Mutations in a nanobody designed against a Paracoccus aldolase

The target is 2,4-dihydroxyhept-2-ene-1,7-dioic acid aldolase from Paracoccus.

Target sequence, possibly a single domain: MARPFAGGSGMRLSAHLPTTRPVPIMTTAARHFAHKVAVEQDEGSARIAFPGGTGVMTADAAGLALMIEAESAEAAERVRQVFEGHLLRFAHRESPKPLVWTEIQPAPPL

Starting nanobody, numbered sequentially rather than by an antibody scheme: QVQLQESGGGLVQPGGSLRLSCAASGRTSGAISVSWFRQAPGKEREFVAVAHWDLRITFYADSVQGRFTVSRDDAKNTVYLQMNSLKPEDTAVYYCAIRVALGLGNSYVYWGQGTQVTVSS

Predicted structure:
């Protein structure tokens, strides 16, 4: 049973998708997921509210910086499969390799 | 239309710390992100870190995770890379870069000139 994602320990994963077209790929992904879930976006970032977790994209100088924040390791893996799968498909012209995801520490308290 | 000036590089012993600065001038409205890259002699330029312009999200290369931190001083329009626990493998010229949105999916990247960091006994 999934708990509300509020203040509990969760899992954070990060990865980097190299691409010469980070903003178009991010925009395509954000619009795709907006048909099913809540998406917040601006010209250079997007936040996707997947079941059990959040996927975040930020366009940088060489691609997309990616982050997943999820309520559990199991939820993080489900989000990763969907999030990565779609991004790699949208970036197919560049023949991207599978992403390397690293578990990172939670952000420090504000 | 954006100019970047890195500073703060130098020679430091292993285990030491340095803070790099990236001062931005010109039009930074629409700034998306600031990135740090580095290039060691004989190697290709590699990703080090990126932060949202508003610092909501930061991401680091695995080799620097936990040792490097990005921050920003809005009043000085300057981004910092705090580098702790430095290793000889961190020796490189460090570059900052800013991506700026121009609307409708268009954006540009501006690069700085680089600052040398040398970690040696």
């Amino acid at each position: 049973m999934a708990r509300p994602f509020a203040g509990g320990s969760g899992m954070r994963l990060s990865a980097h998708l190299p691409t010469t077209r980070p903003v178009p790929i991010m925009t395509t992904a954000a619009r795709h997921f907006a048909h099913k879930v809540a998406v917040e976006q601006d010209e250079g970032s997007a936040r996707i509210a997947f079941p059990g977790g959040t996927g975040v994209m930020t366009a940088d100088a060489a691609g997309l910086a990616l982050m997943i924040e999820a309520e559990s390791a199991e939820a993080a893996e489900r989000v990763r499969q969907v999030f990565e799968g779609h991004l790699l498909r949208f970036a197919h012209r560049e023949s991207p390799k599978p992403l390397v995801w690293t578990e990172i520490q939670p952000a420090p308290p504000l | 239309q954006v100019q970047l000036q890195e500073s703060g590089g130098g020679l430091v012993q292993p285990g030491g710390s340095l803070r790099l600065s990236c001062a931005a001038s010109g039009r930074t409205s629409g700034a998306i992100s600031v990135s740090w890259f580095r290039q060691a002699p004989g190697k290709e330029r590699e990703f080090v870190a990126v932060a949202h312009w508003d610092l909501r999200i930061t991401f680091y290369a695995d080799s620097v995770q936990g040792r490097f931190t990005v921050s920003r001083d809005d009043a000085k329009n300057t981004v910092y890379l705090q580098m702790n626990s430095l290793k000889p493998e961190d020796t490189a010229v460090y570059y900052c870069a800013i991506r700026v949105a121009l609307g409708l999916g268009n954006s540009y990247v501006y690069w700085g000139q680089g600052t040398q960091v040398t970690v040696s006994s």

All structures and binding outcomes here are computer predictions, not measurements.

The first variant combines p.Ile57Leu in the binder's CDR2 with p.Ala101Gly in CDR3. In the starting design, which serves as the parent, Ile57 packs against target Val56 and Ala101 against target Glu43. Predicted binding improves, and both mutations are kept. The pose shifts, with Leu57 only grazing target Ser45, Val56 and Thr58, and Gly101 grazing Glu43. Binder Ile32, Phe47 and Val50 gain packing, while His52 leaves target Thr58 and Phe59 leaves target Ser14 and Ala15. The benefit may come from this repositioning and cannot be assigned to either mutation.

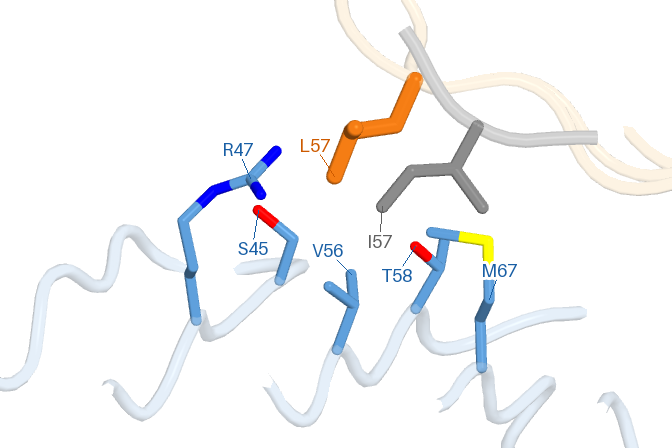
The p.Ile57Leu site with target Ser45, Val56 and Thr58, showing the old side chain in gray, the new one in orange and target residues in blue. Here and below, any dashes link polar atoms that lie close in one sampled model; the text goes by what most predictions agree on, which may be fewer bonds.

Next is p.Phe59Pro in CDR2, where the parent's ring lies against target Val56, Thr58, Ala65, Leu66 and Met67. Carrying proline, the binder is predicted to bind far less well than the parent. No reliable pose emerges. Proline probably cannot cover this largely nonpolar patch, and it may also distort the binder's strand.

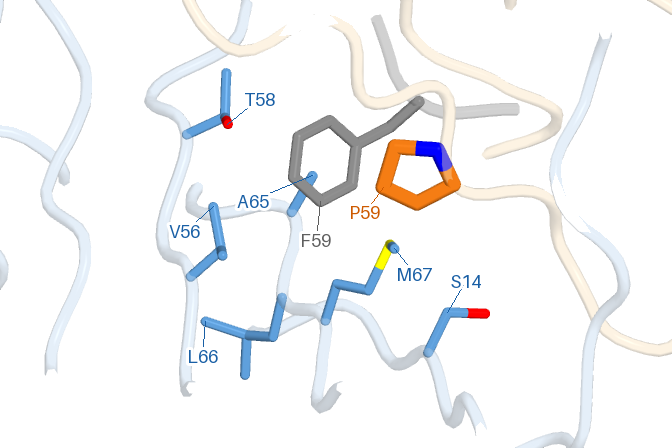
The p.Phe59Pro site with target Val56, Thr58, Ala65, Leu66 and Met67.

The mutation p.Phe59Lys replaces the same ring on the same patch. Swapped into the parent, it severely impairs modelled binding, and the complex is not confidently placed. Lysine has reach, but a flexible, charged chain is probably a poor substitute for a flat hydrophobic face.

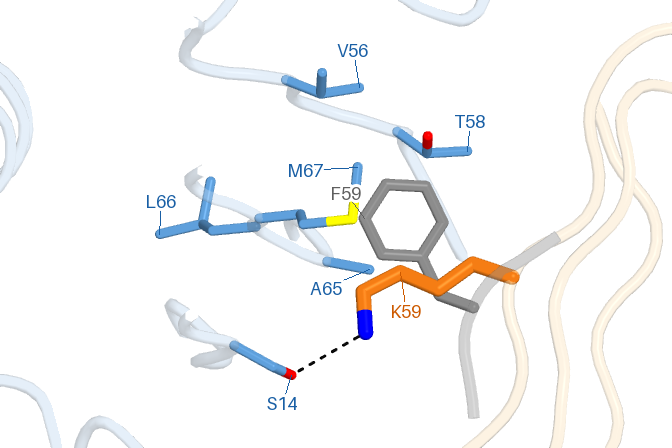
The p.Phe59Lys site with target Val56, Thr58, Ala65, Leu66 and Met67.

Another variant pairs p.Phe59Trp, at that patch, with p.Arg99Lys in CDR3. Binder Arg99 packs on target Pro22 and hydrogen-bonds to the backbone of target Asp60 and Ala61. With both in the sequence, expected affinity is much lower, and the binding mode is unresolved. Tryptophan may be too large, or lysine may miss the bonds that arginine's broad tip makes.

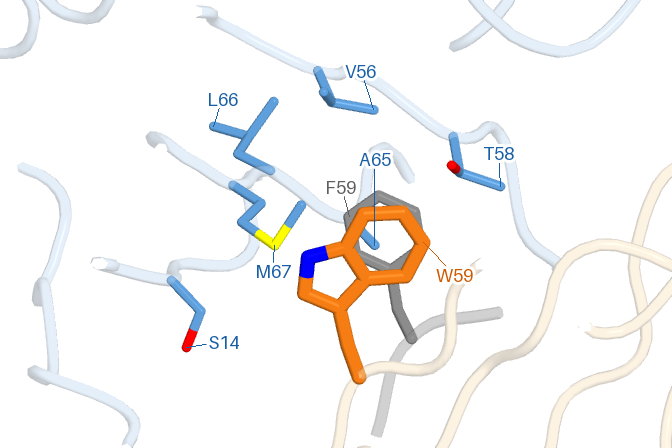
The p.Phe59Trp site with target Val56, Thr58, Ala65, Leu66 and Met67.

In CDR1, p.Ile32Thr alters a residue that rests on target Glu43 and Gly44. The variant's predicted hold on the target is much stronger, and it becomes the parent. Thr32 itself only brushes target Thr58, but the pose moves again. Binder His52 regains target Thr58 and hydrogen-bonds to Asp60, and binder Phe47 meets target Ala62 and leaves His16. Binder Ser33 and Ser35 lose their hydrogen bonds to the target backbone. The smaller, more polar threonine seems to act by allowing a better overall seating.

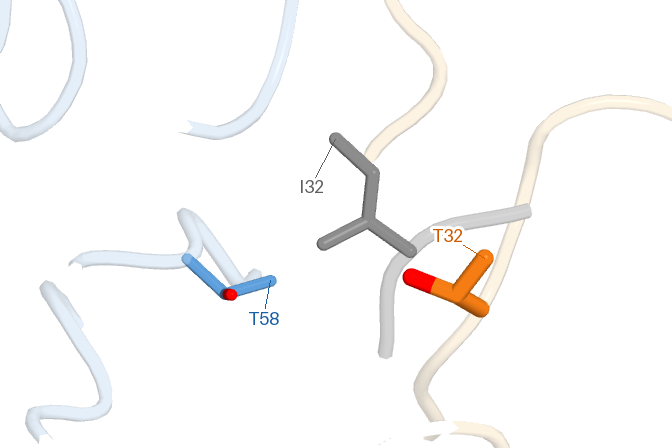
The p.Ile32Thr site with target Thr58, with the old binder laid onto the new pose.

Two CDR2 mutations follow, p.His52Met and p.Arg56Phe. Binder His52 packs on target Thr58, Asp60 and Ala65 and hydrogen-bonds to Asp60, whereas Arg56 just reaches target Ala107 and Pro108. Relative to the parent, computed binding deteriorates sharply, leaving no dependable pose. Methionine cannot reproduce the histidine's hydrogen bond, a plausible cause, although the phenylalanine may contribute.

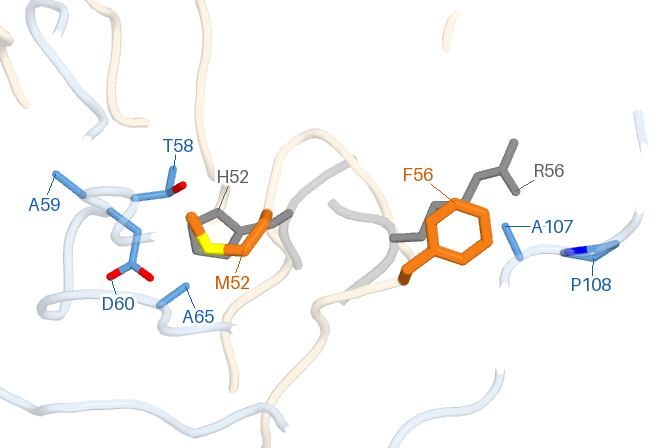
The p.His52Met and p.Arg56Phe variant laid onto the parent's pose, with target Thr58, Asp60, Ala65, Ala107 and Pro108.

The pair p.Ser33Leu and p.Ser35Tyr enlarges CDR1 serines that lightly contact the target, Ser33 at Ala59 and Asp60, and Ser35 at Asp60, Ala61 and Ala62. With these, the binder is predicted to be greatly impaired, and its position is uncertain. The target loop may lie too close to admit one or both larger side chains.

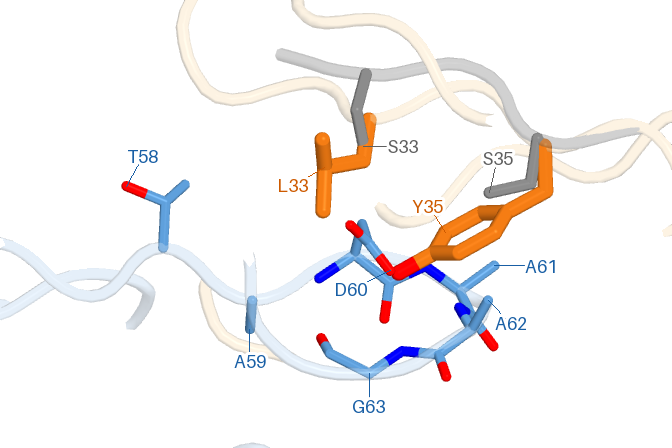
The p.Ser33Leu and p.Ser35Tyr variant laid onto the parent's pose, with target Ala59, Asp60, Ala61 and Ala62.

Binder Ser33, beside target Ala59 and Asp60, changes again in p.Ser33Tyr, together with p.Val50Tyr at a CDR2 residue that packs on Asp60. Introduced into the parent, the pair greatly weakens modelled binding. No convincing complex forms. Crowding around target Asp60 is a likely explanation, though neither ring is tested alone.

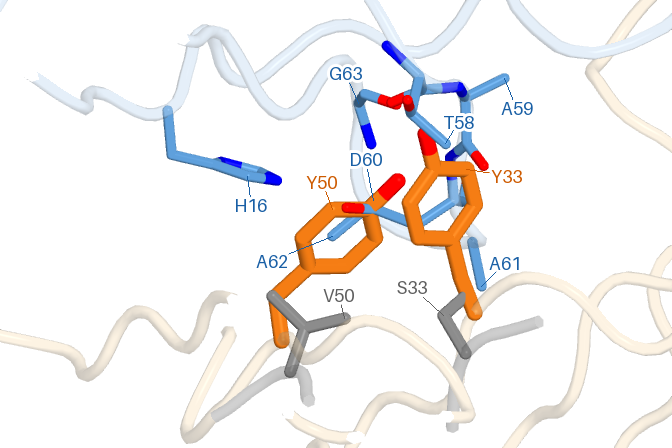
The p.Ser33Tyr and p.Val50Tyr variant laid onto the parent's pose, with target Thr58, Ala59, Asp60 and Ala61.

The mutation p.Leu55Asn affects a CDR2 residue that packs on target Thr58. Once it is present, predicted affinity is far lower. Asn55 makes only glancing contact with Thr58. Binder Leu57 also loses its packing on target Ile104, and binder Arg99 its hydrogen bond to the target's Asp60 backbone. This suggests that the leucine's nonpolar contact steadies the wider interface.

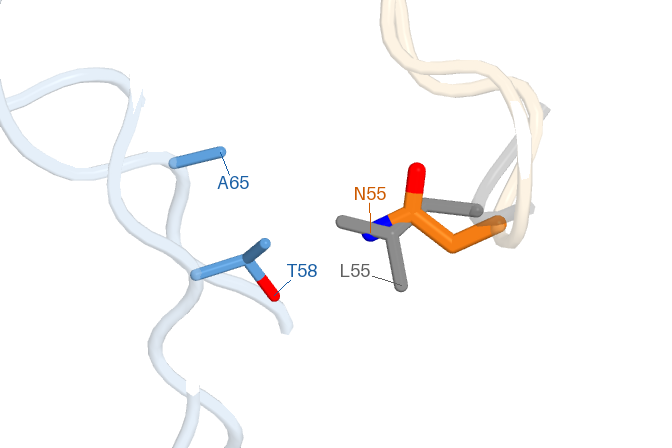
The p.Leu55Asn site with target Thr58 and Ala65.

The adjacent p.Arg56Gly removes a side chain that only skims target Ala107 and Pro108. In this variant the computed hold on the target is stronger, and the glycine is carried forward. Gly56 has no steady target contact, so direct packing does not explain the gain. Glycine may instead allow a more favorable turn in CDR2.

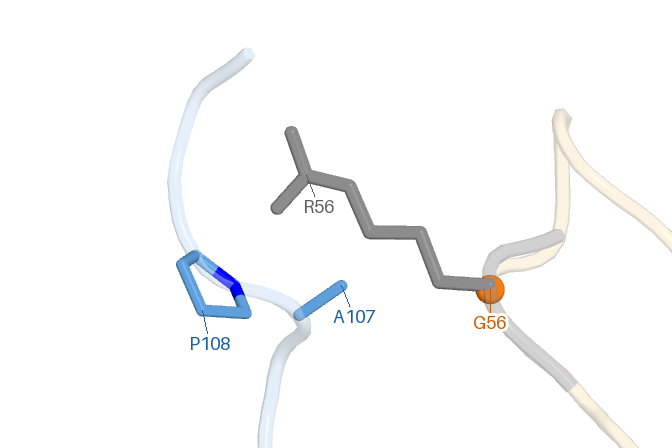
The p.Arg56Gly site with target Ala107 and Pro108.

With p.Ser33Lys, a positive charge replaces the serine that lightly touches target Ala59 and Asp60. Predicted binding falls far below the parent's, and no pose is trustworthy. Although lysine could in principle pair with the aspartate, this result and those with leucine and tyrosine are all consistent with a lack of room.

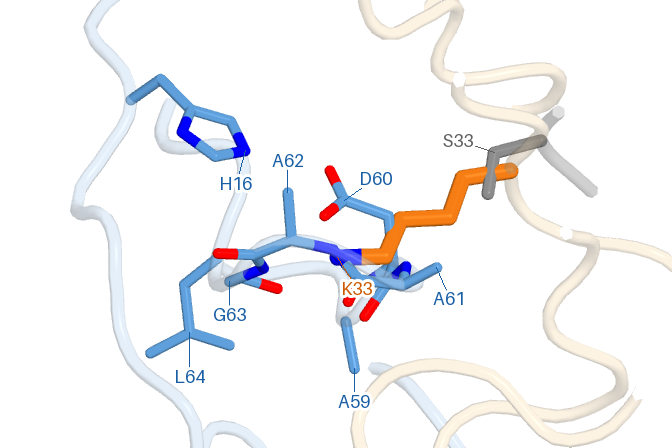
The p.Ser33Lys variant laid onto the parent's pose, with target Ala59, Asp60 and Ala61.

The mutation p.Gly56Ser adds a small side chain where the parent has no lasting target contact. Carrying it, the binder is expected to bind much more weakly, and it has no well-defined placement. Contacts offer no explanation. That both serine and arginine trail glycine fits a preference for glycine's backbone freedom.

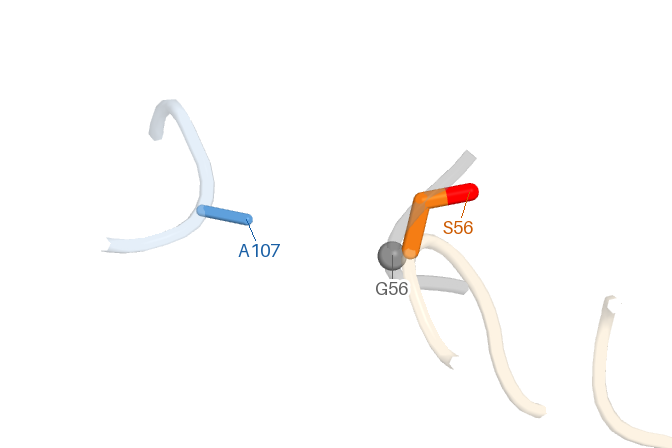
The p.Gly56Ser variant laid onto the parent's pose, with target Ala107.

Next, p.Phe59Tyr adds a hydroxyl to the binder ring, which now packs on target Ser14, Ala15, His16 and Ala65. The change strongly impairs modelled binding, and the pose becomes unreliable. Given the other substitutions here, the site appears to need both the size and the nonpolar edge of phenylalanine.

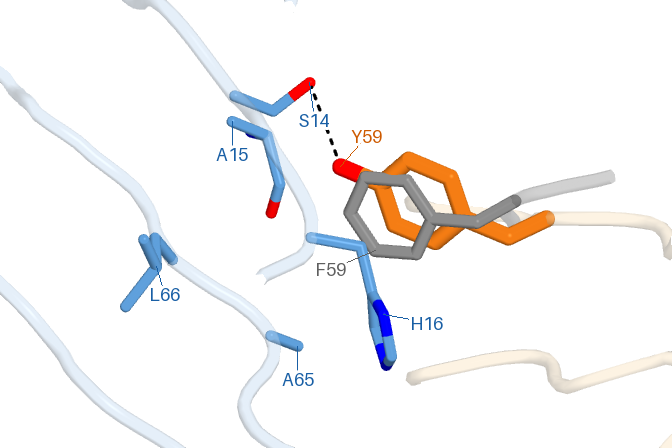
The p.Phe59Tyr site with target Ser14, Ala15, His16 and Ala65.

In p.Thr32Tyr, an aromatic residue replaces the threonine that brushes target Thr58. With tyrosine in place, predicted affinity is much lower, and no clear binding mode is found. Threonine thus outperforms both isoleucine and tyrosine, suggesting that bulk here obstructs the favored seating.

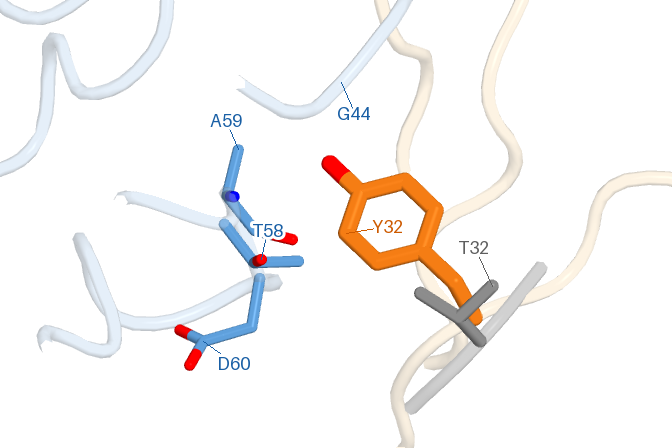
The p.Thr32Tyr variant laid onto the parent's pose, with target Gly44, Thr58, Ala59 and Asp60.

A further variant combines the reversion p.Leu57Ile with p.Phe59Tyr. Binder Leu57 packs on target Ser14 and Ile104, and Phe59 on target Ser14, Ala15, His16 and Ala65. The predicted hold is far weaker than the parent's. Ile57 keeps the leucine's partners and adds target Met67. Tyr59 hydrogen-bonds to target Ser14 and to the backbone of Ser14 and Ala15, but no longer packs on Ala65, and binder Arg99 leaves target Pro22. The new hydrogen bonds apparently do not repay the lost packing or the cost of burying a hydroxyl, in line with the result for tyrosine alone.

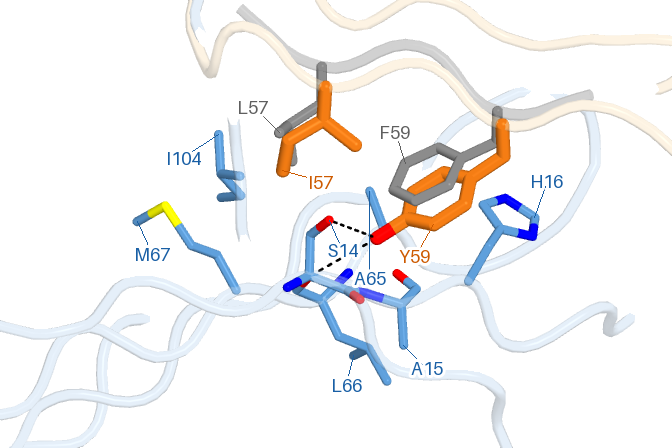
The p.Leu57Ile and p.Phe59Tyr sites with target Ser14, Ala15, His16, Met67 and Ile104.

The mutations p.Val50His and p.Phe59His replace the valine on target Asp60 and the ring on target Ser14, Ala15, His16 and Ala65. Against the parent, computed binding deteriorates greatly, with no credible pose. Histidine may be too bulky at binder position 50, too polar at 59, or both.

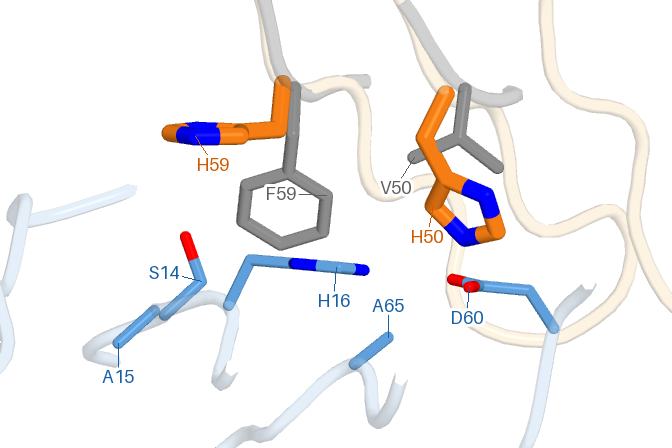
The p.Val50His and p.Phe59His variant laid onto the parent's pose, with target Ser14, Ala15, His16, Asp60 and Ala65.

The mutation p.Ser35Asp changes the serine at the edge of target Asp60, Ala61 and Ala62. Bearing aspartate, the binder is predicted to be severely impaired and cannot be placed with confidence. The carboxylate probably repels target Asp60 and, like the earlier tyrosine, may also need more space than serine.

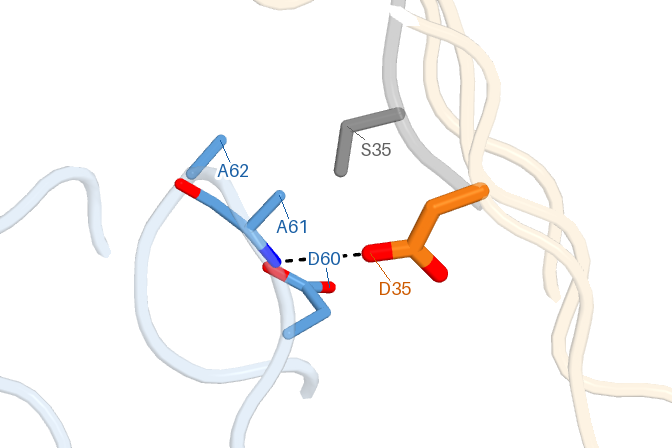
The p.Ser35Asp site with target Asp60, Ala61 and Ala62.

In CDR2, p.His52Pro is paired with p.Leu57Phe. Binder His52 contacts target Thr58 and Ala65 and hydrogen-bonds to Asp60, while Leu57 lies on target Ser14 and Ile104. Together the mutations greatly reduce modelled binding, and the pose is left in doubt. Proline, like methionine, gives up the bond to Asp60, but an altered backbone or the larger residue at 57 could also be responsible.

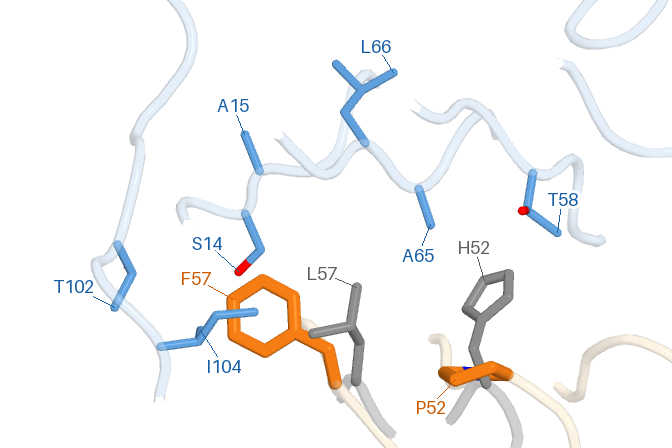
The p.His52Pro and p.Leu57Phe variant laid onto the parent's pose, with target Ser14, Thr58, Ala65 and Ile104.

The pair p.Trp53Phe in CDR2 and p.Tyr108Arg in CDR3 changes residues with no persistent target contact. Once both are in the sequence, expected affinity is higher, and both are retained. Neither new residue contacts the target steadily either. An indirect effect on loop shape or charge is possible, but the contacts do not explain the gain or show which mutation supplies it.

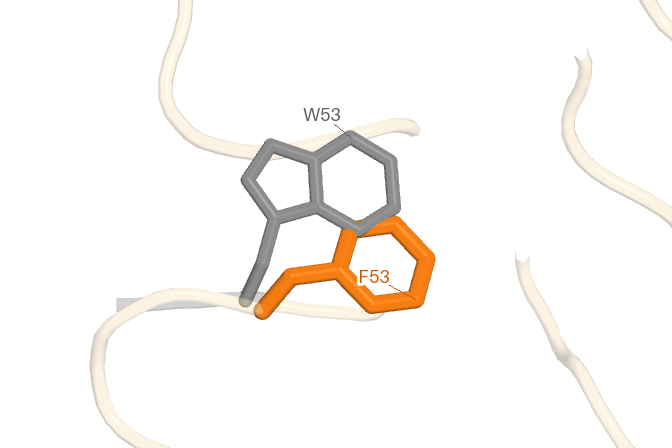
The p.Trp53Phe site, with no target residue close enough to be drawn.

This variant is the best overall, with a confidently modelled interface and far better predicted binding than the starting design. It carries p.Ile32Thr, p.Trp53Phe, p.Arg56Gly, p.Ile57Leu, p.Ala101Gly and p.Tyr108Arg.

Final nanobody: QVQLQESGGGLVQPGGSLRLSCAASGRTSGATSVSWFRQAPGKEREFVAVAHFDLGLTFYADSVQGRFTVSRDDAKNTVYLQMNSLKPEDTAVYYCAIRVGLGLGNSRVYWGQGTQVTVSS

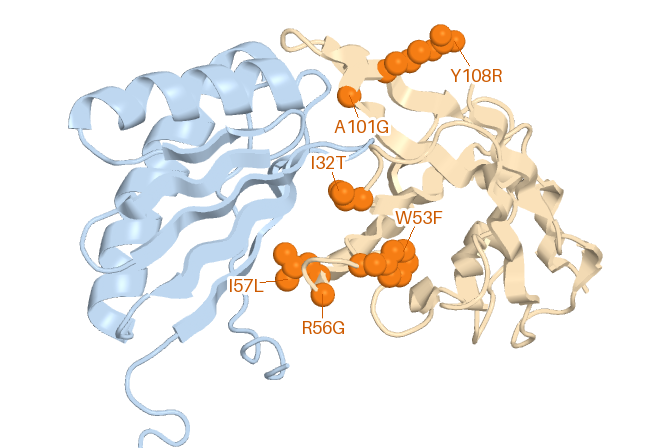
The final complex, with the target in pale blue, the binder in pale orange and side chains that differ from the start as orange spheres.

The predictions favor a binder that fits closely around target residues Thr58 to Ala62 and covers the neighboring strands. On the binder, His52 packs on target Thr58 and Ala65 and hydrogen-bonds to Asp60, and Val50 rests on Asp60. Binder Arg99 packs on target Pro22, Ala59 and Asp60 and bonds to the Asp60 backbone. These three are changed only in pairs, so their individual importance is inferred. Hydrophobic binder residues Phe37, Phe47 and Val109 cover target Ala61 and Ala62, and the backbone of binder Gly103 bonds to target Glu43. The clearest preference is for phenylalanine at binder position 59, against target Ser14, Ala15, His16 and Ala65, with Leu57 beside it on Ser14.

Elsewhere on the binder, the predictions favor small polar residues at 32, 33 and 35, leucine over asparagine at 55, and glycine at 56. They argue against bulk facing the target's Asp60 loop, negative charge at 35, and replacing Phe59, even with a residue that adds hydrogen bonds.